The DUF4926 domain-containing protein from an unclassified Caulobacter poses a mixed chemical problem. The site is built mostly from beta strands, where aromatic and aliphatic side chains lie among glutamates, so an antibody has to cover greasy surface while leaving the nearby carboxylates and backbone groups with water or hydrogen-bond partners.

Target sequence: MLDELDVVALLVDRPDLGLSKGQTGTIVCVYGKREAFEVEFVDDDGFTYGLETFRPEELLKLHFTKAA

Starting antibody Fv: VH: QVQLPESGPRLVKPSETLSLTCSVSGESISSGGYEWTWIRQHPGKGLEWIGNIDHSGSTDYSPSLKTRLTISIDTSKNQFYLRLNSATAADTAVYYCARAFATEYRGRSIPYGMGVWGQGTTVTVSS VL: DIVMTQSPLSLPVTPGEPASISCRSSQSSLQNRRALLVDWYLQKPGQSPQLLIYLIFIQASGVPDRFSGSGSGTYFTLKISRVEAEDVGVYYCMQGSHLPSTFGQGTKVEIK

This is the structural model for those sequences.
Amino acid sequence: MLDELDVVALLVDRPDLGLSKGQTGTIVCVYGKREAFEVEFVDDDGFTYGLETFRPEELLKLHFTKAA
Amino acid sequence: QVQLPESGPRLVKPSETLSLTCSVSGESISSGGYEWTWIRQHPGKGLEWIGNIDHSGSTDYSPSLKTRLTISIDTSKNQFYLRLNSATAADTAVYYCARAFATEYRGRSIPYGMGVWGQGTTVTVSS
Amino acid sequence: DIVMTQSPLSLPVTPGEPASISCRSSQSSLQNRRALLVDWYLQKPGQSPQLLIYLIFIQASGVPDRFSGSGSGTYFTLKISRVEAEDVGVYYCMQGSHLPSTFGQGTKVEIK
Repeated sequence: MLDELDVVALLVDRPDLGLSKGQTGTIVCVYGKREAFEVEFVDDDGFTYGLETFRPEELLKLHFTKAA
Repeated sequence: QVQLPESGPRLVKPSETLSLTCSVSGESISSGGYEWTWIRQHPGKGLEWIGNIDHSGSTDYSPSLKTRLTISIDTSKNQFYLRLNSATAADTAVYYCARAFATEYRGRSIPYGMGVWGQGTTVTVSS
Repeated sequence: DIVMTQSPLSLPVTPGEPASISCRSSQSSLQNRRALLVDWYLQKPGQSPQLLIYLIFIQASGVPDRFSGSGSGTYFTLKISRVEAEDVGVYYCMQGSHLPSTFGQGTKVEIK
């Protein structure tokens, strides 16, 4: 389940936005009953280069799991 | 079924106060989660947001109308109201009430997704 | 204030064909530090506006699947995959991200 502050990756290319599958960002807002998500994309220098709203099926929640 | 009939005088004299009521039926306005919104449409023109109020009485007003505008709510009557002081001919319009979802930004509640509208009431400001 | 500009302002259509209406904002999401949320409304002749699309791409309840929304940044689009005669009226976009909420000027869709 996607929530505010989750780190996500794009599951699809969005050439209309200049974004590609696999790019990562942070959910900064959740709209409706999780119907849409605002994602911020930040470059290595800390600049926001994308701030866009996505469908839940366009996003993959990233998890970090230690090796056993 | 949620309905939002507007009511009030259809003719208002210049300098007098334009007063309208939106009566909400089919749900309680005290439950929260919505912005109760006034919108108007001048003759032959597009839509203009006037302002909104939530169940707690918190309001936001269009900057062009703010000095003359009061929106209020009475949750016990399931109604919200529009008062526009010092009416002029430029206030002649169809007035709508609508129910919107709310999103919060910088401490203010912003309406979107107005899925339920009243039928509209025409108010003419004329001598 | 964010100005929403629609194109075209008049759209004659033939039933069965696709149609597209665009809406452009005067300010970007980066300038506003928030992505724009766009609604689409249809006002049929003599009726109140009705919500078609909210949150850029979500169909409102009861709205036919032929209506879809898309867009990002400053440019947003409503598409009708196959126009029907009952689709005539004036279409408005609205931004719901910043106060004051602002509507586009409207696109009149009519059968040619």

Every structure here is modeled, and every effect on binding is an estimate that no experiment has checked. H: and L: mark the antibody's heavy and light chains, each numbered sequentially, and residues without a prefix belong to the target. Each candidate is compared with the baseline, meaning the best design so far.

## Candidate 1: L:Phe57

Changing L: phenylalanine 57 to leucine gives a candidate predicted to bind far more weakly, so the starting design remains the baseline. The phenylalanine, in CDR-L2, lies against Ala36, Thr53, Phe54 and Arg55, bridging separate stretches of the target. The leucine cannot be placed reliably, which leaves its contacts uncertain. A reasonable inference is that this patch needs a broad, flat ring, and that a smaller branched hydrocarbon cannot cover it.

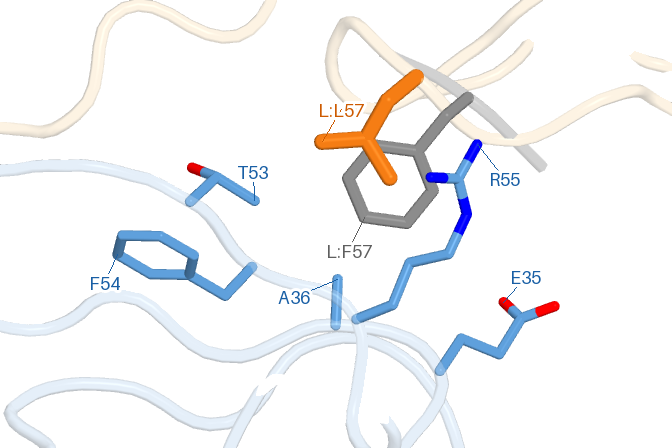
L: phenylalanine 57 to leucine, with the old side chain gray, the new one orange, and target residues including Ala36, Thr53, Phe54 and Arg55 blue. Throughout, dashed lines are the polar contacts of just the one model drawn; some don't hold up in repeat predictions, and the text doesn't count them.

## Candidate 2: L:Leu55

With L: leucine 55 to phenylalanine, predicted binding is about the same, and the edit is not kept. This CDR-L2 leucine touches Tyr31 and Ala36, and the ring extends that reach to Gly32 and Glu35. Elsewhere, H:Tyr105 meets Cys29 and the L:Phe57 backbone hydrogen-bonds to Arg55. In exchange, the hydrogen bonds from H:Tyr112 to Gly32 and from L:Arg34 to Tyr31 disappear, as does the contact of L:Ala35 with Glu52. The gains and losses seem to cancel.

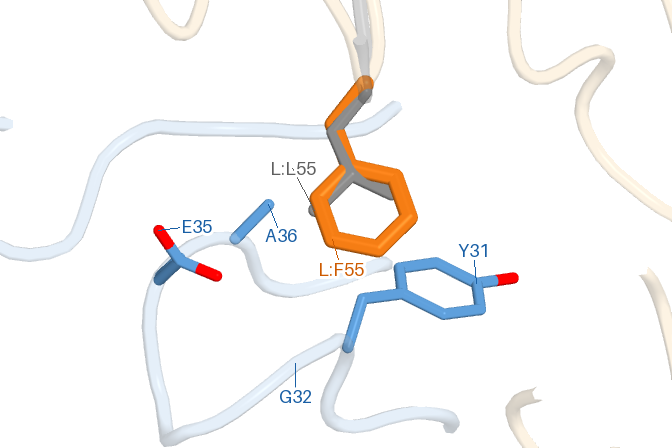
L: leucine 55 to phenylalanine, shown with Tyr31, Gly32, Glu35 and Ala36.

## Candidate 3: L:Asn32

The candidate carrying L: asparagine 32 to leucine is predicted to bind more tightly and becomes the baseline. Neither side chain at this CDR-L1 position keeps a contact with the target, so the contacts do not explain the gain. Replacing a polar amide with a hydrocarbon might alter the loop's preferred shape, but that is conjecture.

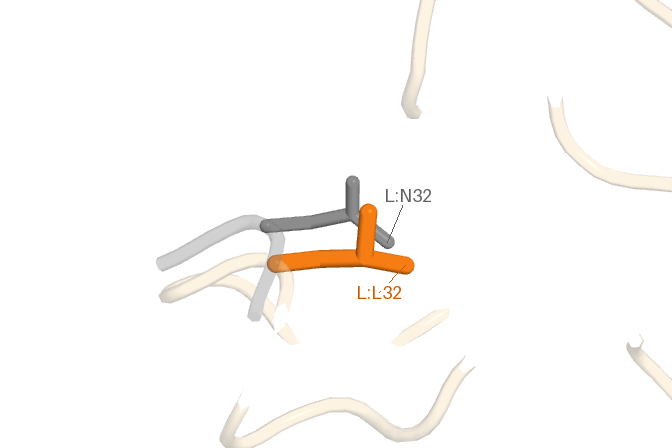
L: asparagine 32 to leucine, with no target residue near enough to draw.

## Candidate 4: L:Tyr54

After L: tyrosine 54 to glutamate, the antibody is predicted to bind much more weakly, and the tyrosine stays. This framework residue rests against Glu35 and hydrogen-bonds to it. Glutamate removes the donor and puts a negative charge beside the target's own carboxylate. The lost pairing and the repulsion probably both contribute, and a new hydrogen bond from L:Ser72 to Arg14 does not make up for them.

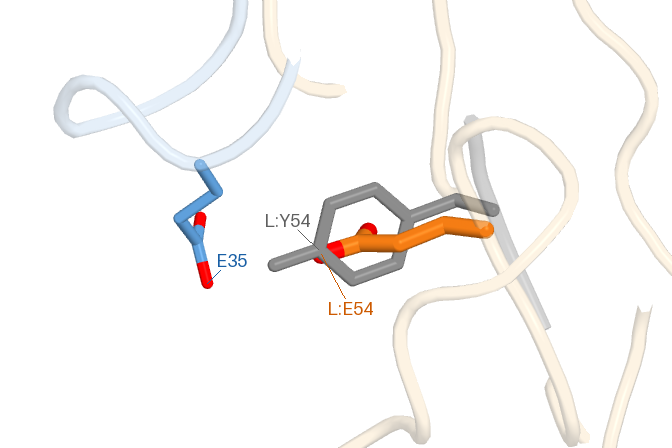
L: tyrosine 54 to glutamate, beside Glu35.

## Candidate 5: H:Tyr112

Editing H: tyrosine 112 to serine yields a design predicted to bind far more weakly, which is set aside. The CDR-H3 tyrosine hydrogen-bonds to the backbone of Gly32, in a target loop. Serine makes no lasting contact, and L:Ala35 also comes away from Glu52. Both side chains have a hydroxyl, but serine's is presumably too close to its own backbone to span the gap.

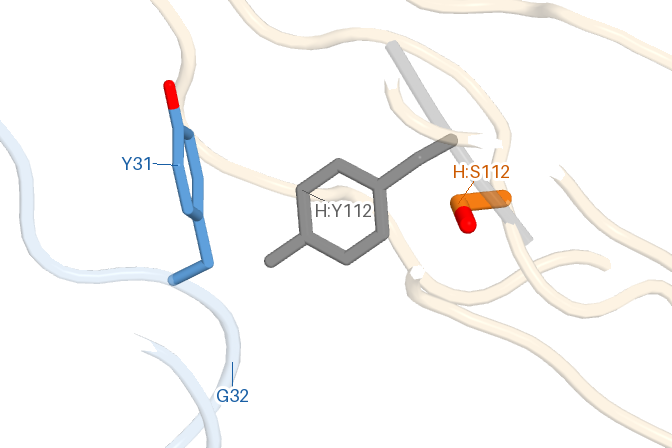
H: tyrosine 112 to serine, shown with Tyr31 and Gly32.

## Candidate 6: H:Gly115

The edit H: glycine 115 to aspartate leaves predicted binding essentially unchanged, and the baseline keeps glycine. Neither residue engages the target steadily from this part of CDR-H3. An added negative charge thus appears tolerable here, unlike the one placed directly beside Glu35.

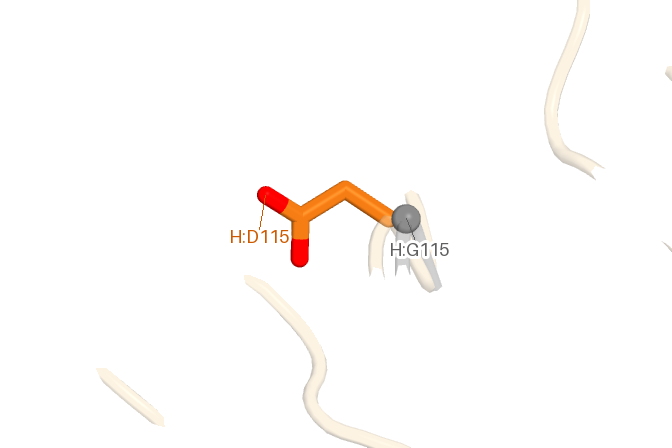
H: glycine 115 to aspartate, with no target residue in drawing range.

## Candidate 7: L:Arg34

Swapping L: arginine 34 to tyrosine gives a candidate predicted to bind about as tightly as the baseline, and it is not adopted. Although this CDR-L1 arginine hydrogen-bonds to Tyr31 in the starting design, in the current baseline it only grazes Glu38 and Leu51, as does the tyrosine. Its charge therefore seems to add little. Glu52 loses its hydrogen bond from L:Ser29 and its contact with L:Ala35, at no evident net cost.

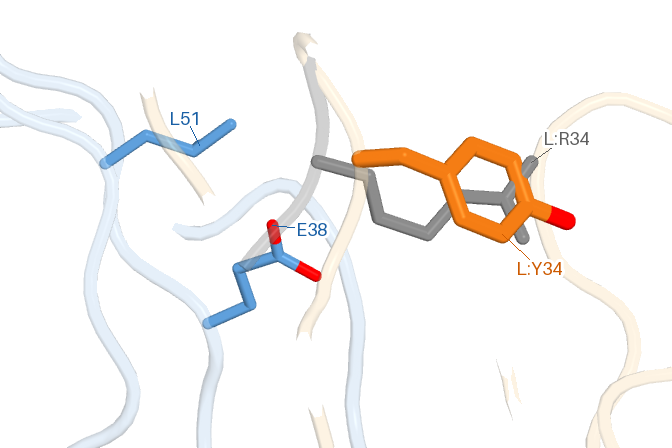
L: arginine 34 to tyrosine, near Glu38 and Leu51.

## Candidate 8: L:Ile58

With L: isoleucine 58 to glycine, the design is predicted to bind more weakly, so the baseline stands. The CDR-L2 isoleucine leans on Glu35, and glycine gives up that contact. A glutamate has methylene groups behind its charged tip, which a hydrophobic neighbor can cover. Losing that cover may explain the drop, and glycine could also loosen the loop next to L:Phe57.

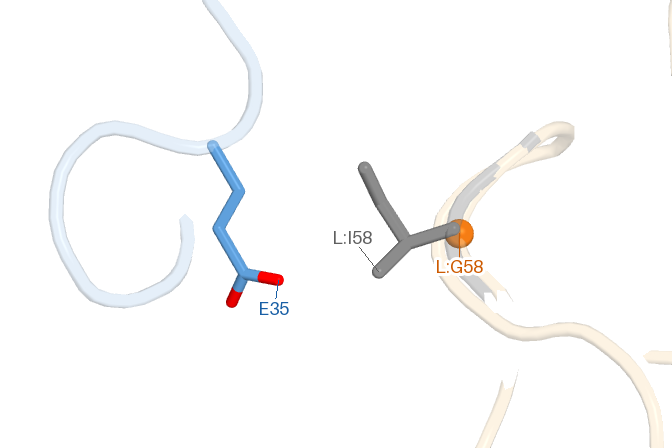
L: isoleucine 58 to glycine, next to Glu35.

## Candidate 9: L:Leu30

Taking L: leucine 30 to phenylalanine produces a candidate predicted to bind more weakly, and the edit is dropped. From CDR-L1, the leucine lies along Thr48, Tyr49 and Gly50. Phenylalanine keeps Tyr49 and Gly50 but loses Thr48, while the hydrogen bonds from L:Ser29 to Glu52 and from L:Ser72 to Asp16 also go. The rigid ring apparently follows this surface less well, despite being larger.

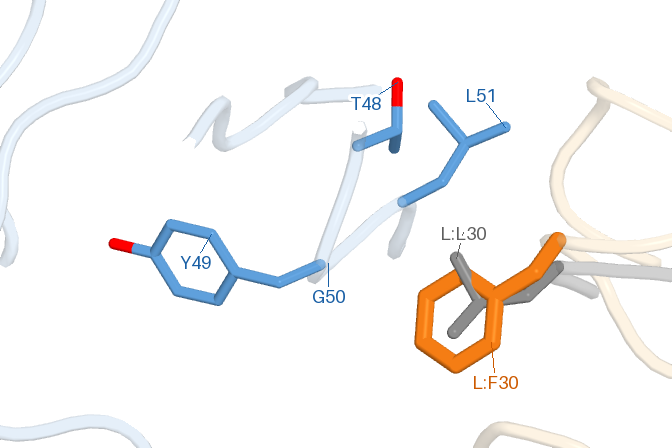
L: leucine 30 to phenylalanine, shown with Thr48, Tyr49, Gly50 and Leu51.

## Candidate 10: L:Leu30

The candidate with L: leucine 30 to lysine is also predicted to bind more weakly, so leucine remains. Lysine touches only Tyr49, giving up Thr48 and Gly50, and L:Ser29 again loses its bond to Glu52. Since an aromatic ring and a flexible charged chain both cover less of this stretch, leucine's compact, branched shape is the likely advantage.

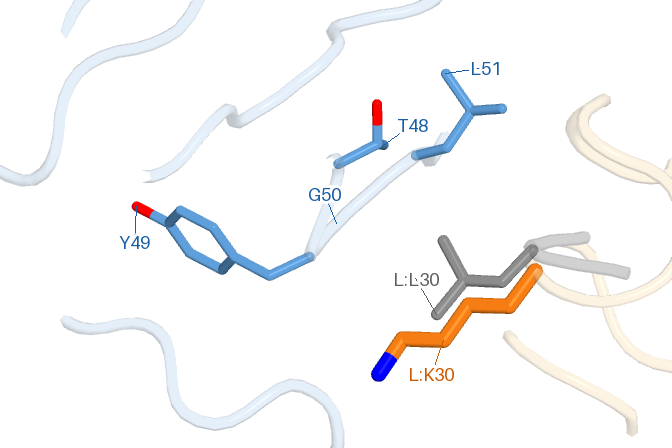
L: leucine 30 to lysine, alongside the stretch from Thr48 to Leu51.

## Candidate 11: L:Ser101

After L: serine 101 to glycine, the antibody is predicted to bind more tightly, and this edit joins L:Leu32 in the baseline. This CDR-L3 position has no persistent target contact before or after. The changes appear in CDR-L1, where L:Ala35 gains Tyr31 and leaves Glu52, and L:Ser29 loses its hydrogen bonds to Glu52 and the Leu51 backbone. Glycine may let the loops settle differently, though these contacts alone do not account for the improvement.

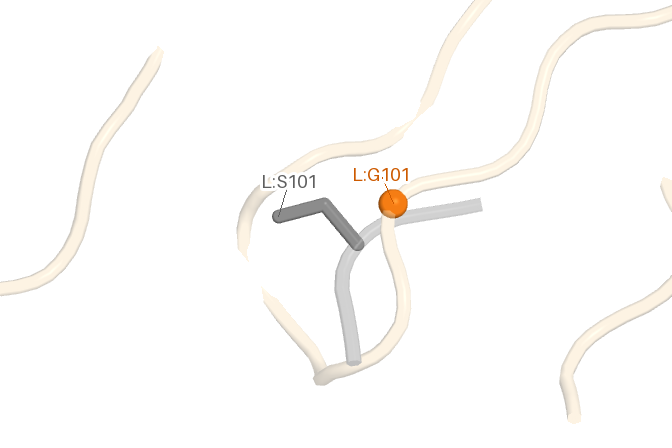
L: serine 101 to glycine, with no target residue close enough to show.

## Candidate 12: L:Ile58

Changing L: isoleucine 58 to valine gives a design predicted to bind more tightly, which is carried forward as the baseline. Valine preserves the contact with Glu35, and the backbone of framework residue L:Gly69 gains a hydrogen bond to Arg55. Read together with the glycine result, this suggests that the position needs a side chain against Glu35, while one carbon fewer than isoleucine may let the neighboring framework sit better.

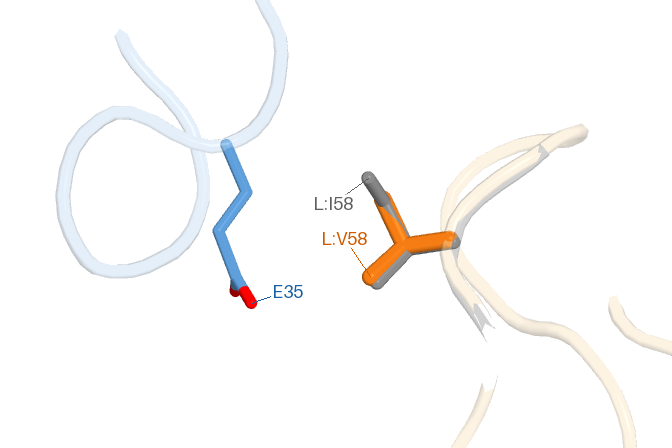
L: isoleucine 58 to valine, beside Glu35.

## Candidate 13: H:Thr103

With H: threonine 103 to arginine, the candidate is predicted to bind more weakly and is not kept. The CDR-H3 threonine sits against Tyr31. Arginine retains that contact, reaches Cys29, forms a salt bridge with Glu4 and hydrogen-bonds to the Val30 backbone, but H:Tyr112 no longer rests on Tyr31. Polar contacts must pay for shedding water and immobilizing a long side chain, so they may be worth less than the aromatic packing that is lost.

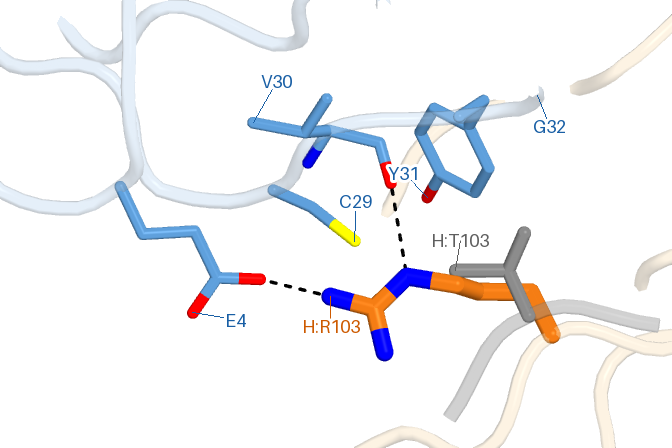
H: threonine 103 to arginine, shown with Glu4, Cys29, Val30, Tyr31 and Gly32.

## Candidate 14: H:Tyr112

Made on the current baseline, H: tyrosine 112 to serine again gives a design predicted to bind far more weakly, and tyrosine is retained. Here the tyrosine both lies against Tyr31 and bonds to the Gly32 backbone. Serine does neither, and L:Leu30 also loses touch with Leu51. A large penalty in both backgrounds supports reading this tyrosine as an anchor.

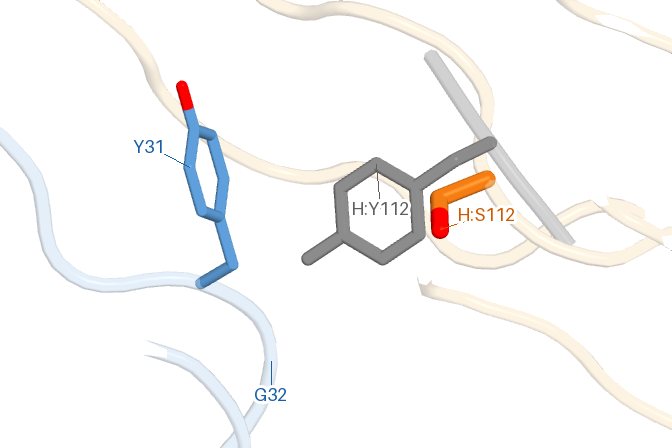
H: tyrosine 112 to serine, next to Tyr31 and Gly32.

## Candidate 15: H:Tyr105

Predicted binding holds about level with H: tyrosine 105 to serine, so the baseline is unchanged. This CDR-H3 tyrosine covers Cys29, whereas serine only brushes Cys29 and Tyr31. H:Tyr112 loses its contact with Tyr31, but H:Ile110 moves against that ring and H:Arg106 forms a salt bridge with Glu38. The loop seems able to compensate here in a way that it cannot when H:Tyr112 becomes serine.

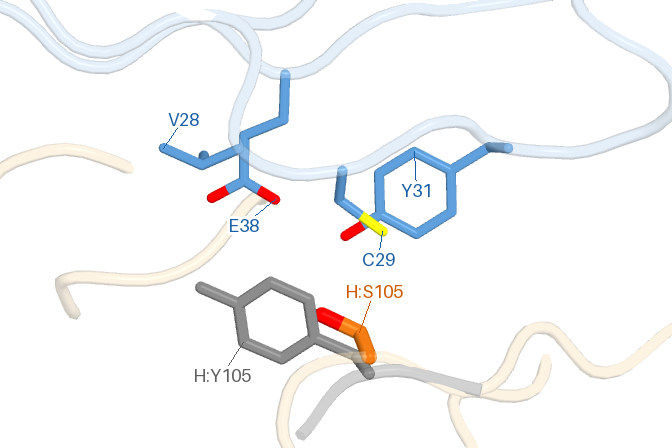
H: tyrosine 105 to serine, shown with Val28, Cys29, Tyr31 and Glu38.

## Candidate 16: H:Thr103

Editing H: threonine 103 to leucine yields a candidate predicted to bind far more weakly, and threonine stays. Leucine still touches Tyr31, but the contact between H:Tyr112 and Tyr31 is lost, just as with arginine. Both larger residues may crowd this corner, with arginine's added contacts perhaps softening the cost. Candidate 15 loses the same contact without a net penalty, though with replacements, so that loss may be only part of the explanation.

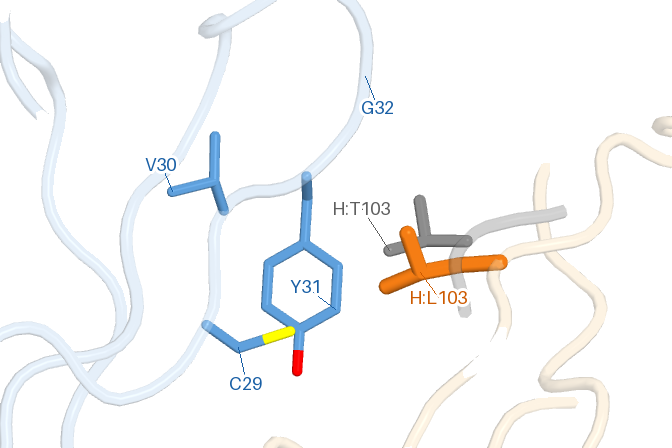
H: threonine 103 to leucine, near Cys29, Val30, Tyr31 and Gly32.

## What this target wants

The best design is candidate 12, which combines L: asparagine 32 to leucine, L: serine 101 to glycine and L: isoleucine 58 to valine. It is predicted to bind far more tightly than the starting antibody, and its interface is modeled with confidence.

Final sequence: VH: QVQLPESGPRLVKPSETLSLTCSVSGESISSGGYEWTWIRQHPGKGLEWIGNIDHSGSTDYSPSLKTRLTISIDTSKNQFYLRLNSATAADTAVYYCARAFATEYRGRSIPYGMGVWGQGTTVTVSS VL: DIVMTQSPLSLPVTPGEPASISCRSSQSSLQLRRALLVDWYLQKPGQSPQLLIYLIFVQASGVPDRFSGSGSGTYFTLKISRVEAEDVGVYYCMQGSHLPGTFGQGTKVEIK

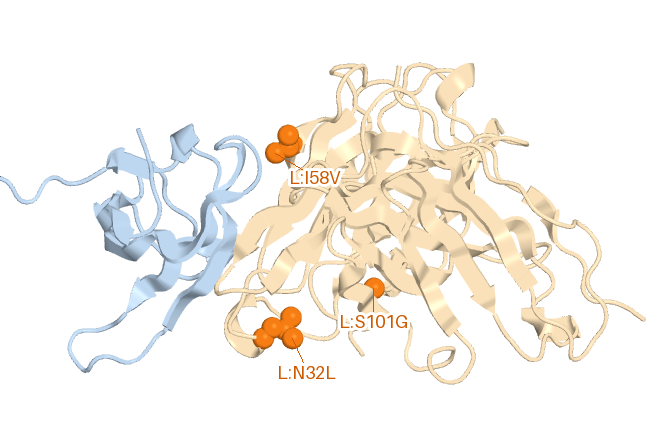
The whole final complex, with the target pale blue, the antibody pale orange and the side chains that differ from the start as orange spheres.

The predictions favor an interface carried by aromatic anchors. L:Phe57 spreads a ring over Ala36 and the stretch from Thr53 to Arg55, L:Tyr54 offers Glu35 both a surface and a hydrogen-bond donor, and H:Tyr112 covers Tyr31 while reaching the Gly32 backbone. Around them, compact branched side chains do best: L:Leu30 along Thr48 to Leu51, L:Val58 against Glu35 and H:Thr103 against Tyr31. L:Leu32 and L:Gly101 are favored too, apparently by indirect routes, while L:Arg34, L:Leu55, H:Tyr105 and H:Gly115 each tolerate the replacement tried.

The same predictions argue against shrinking the anchors, putting a negative charge beside Glu35, removing the side chain of L:Val58, enlarging H:Thr103, or replacing L:Leu30 with a ring or a charged chain. On this site, they favor side chains that fit closely around intact anchors over those that simply reach more of the target.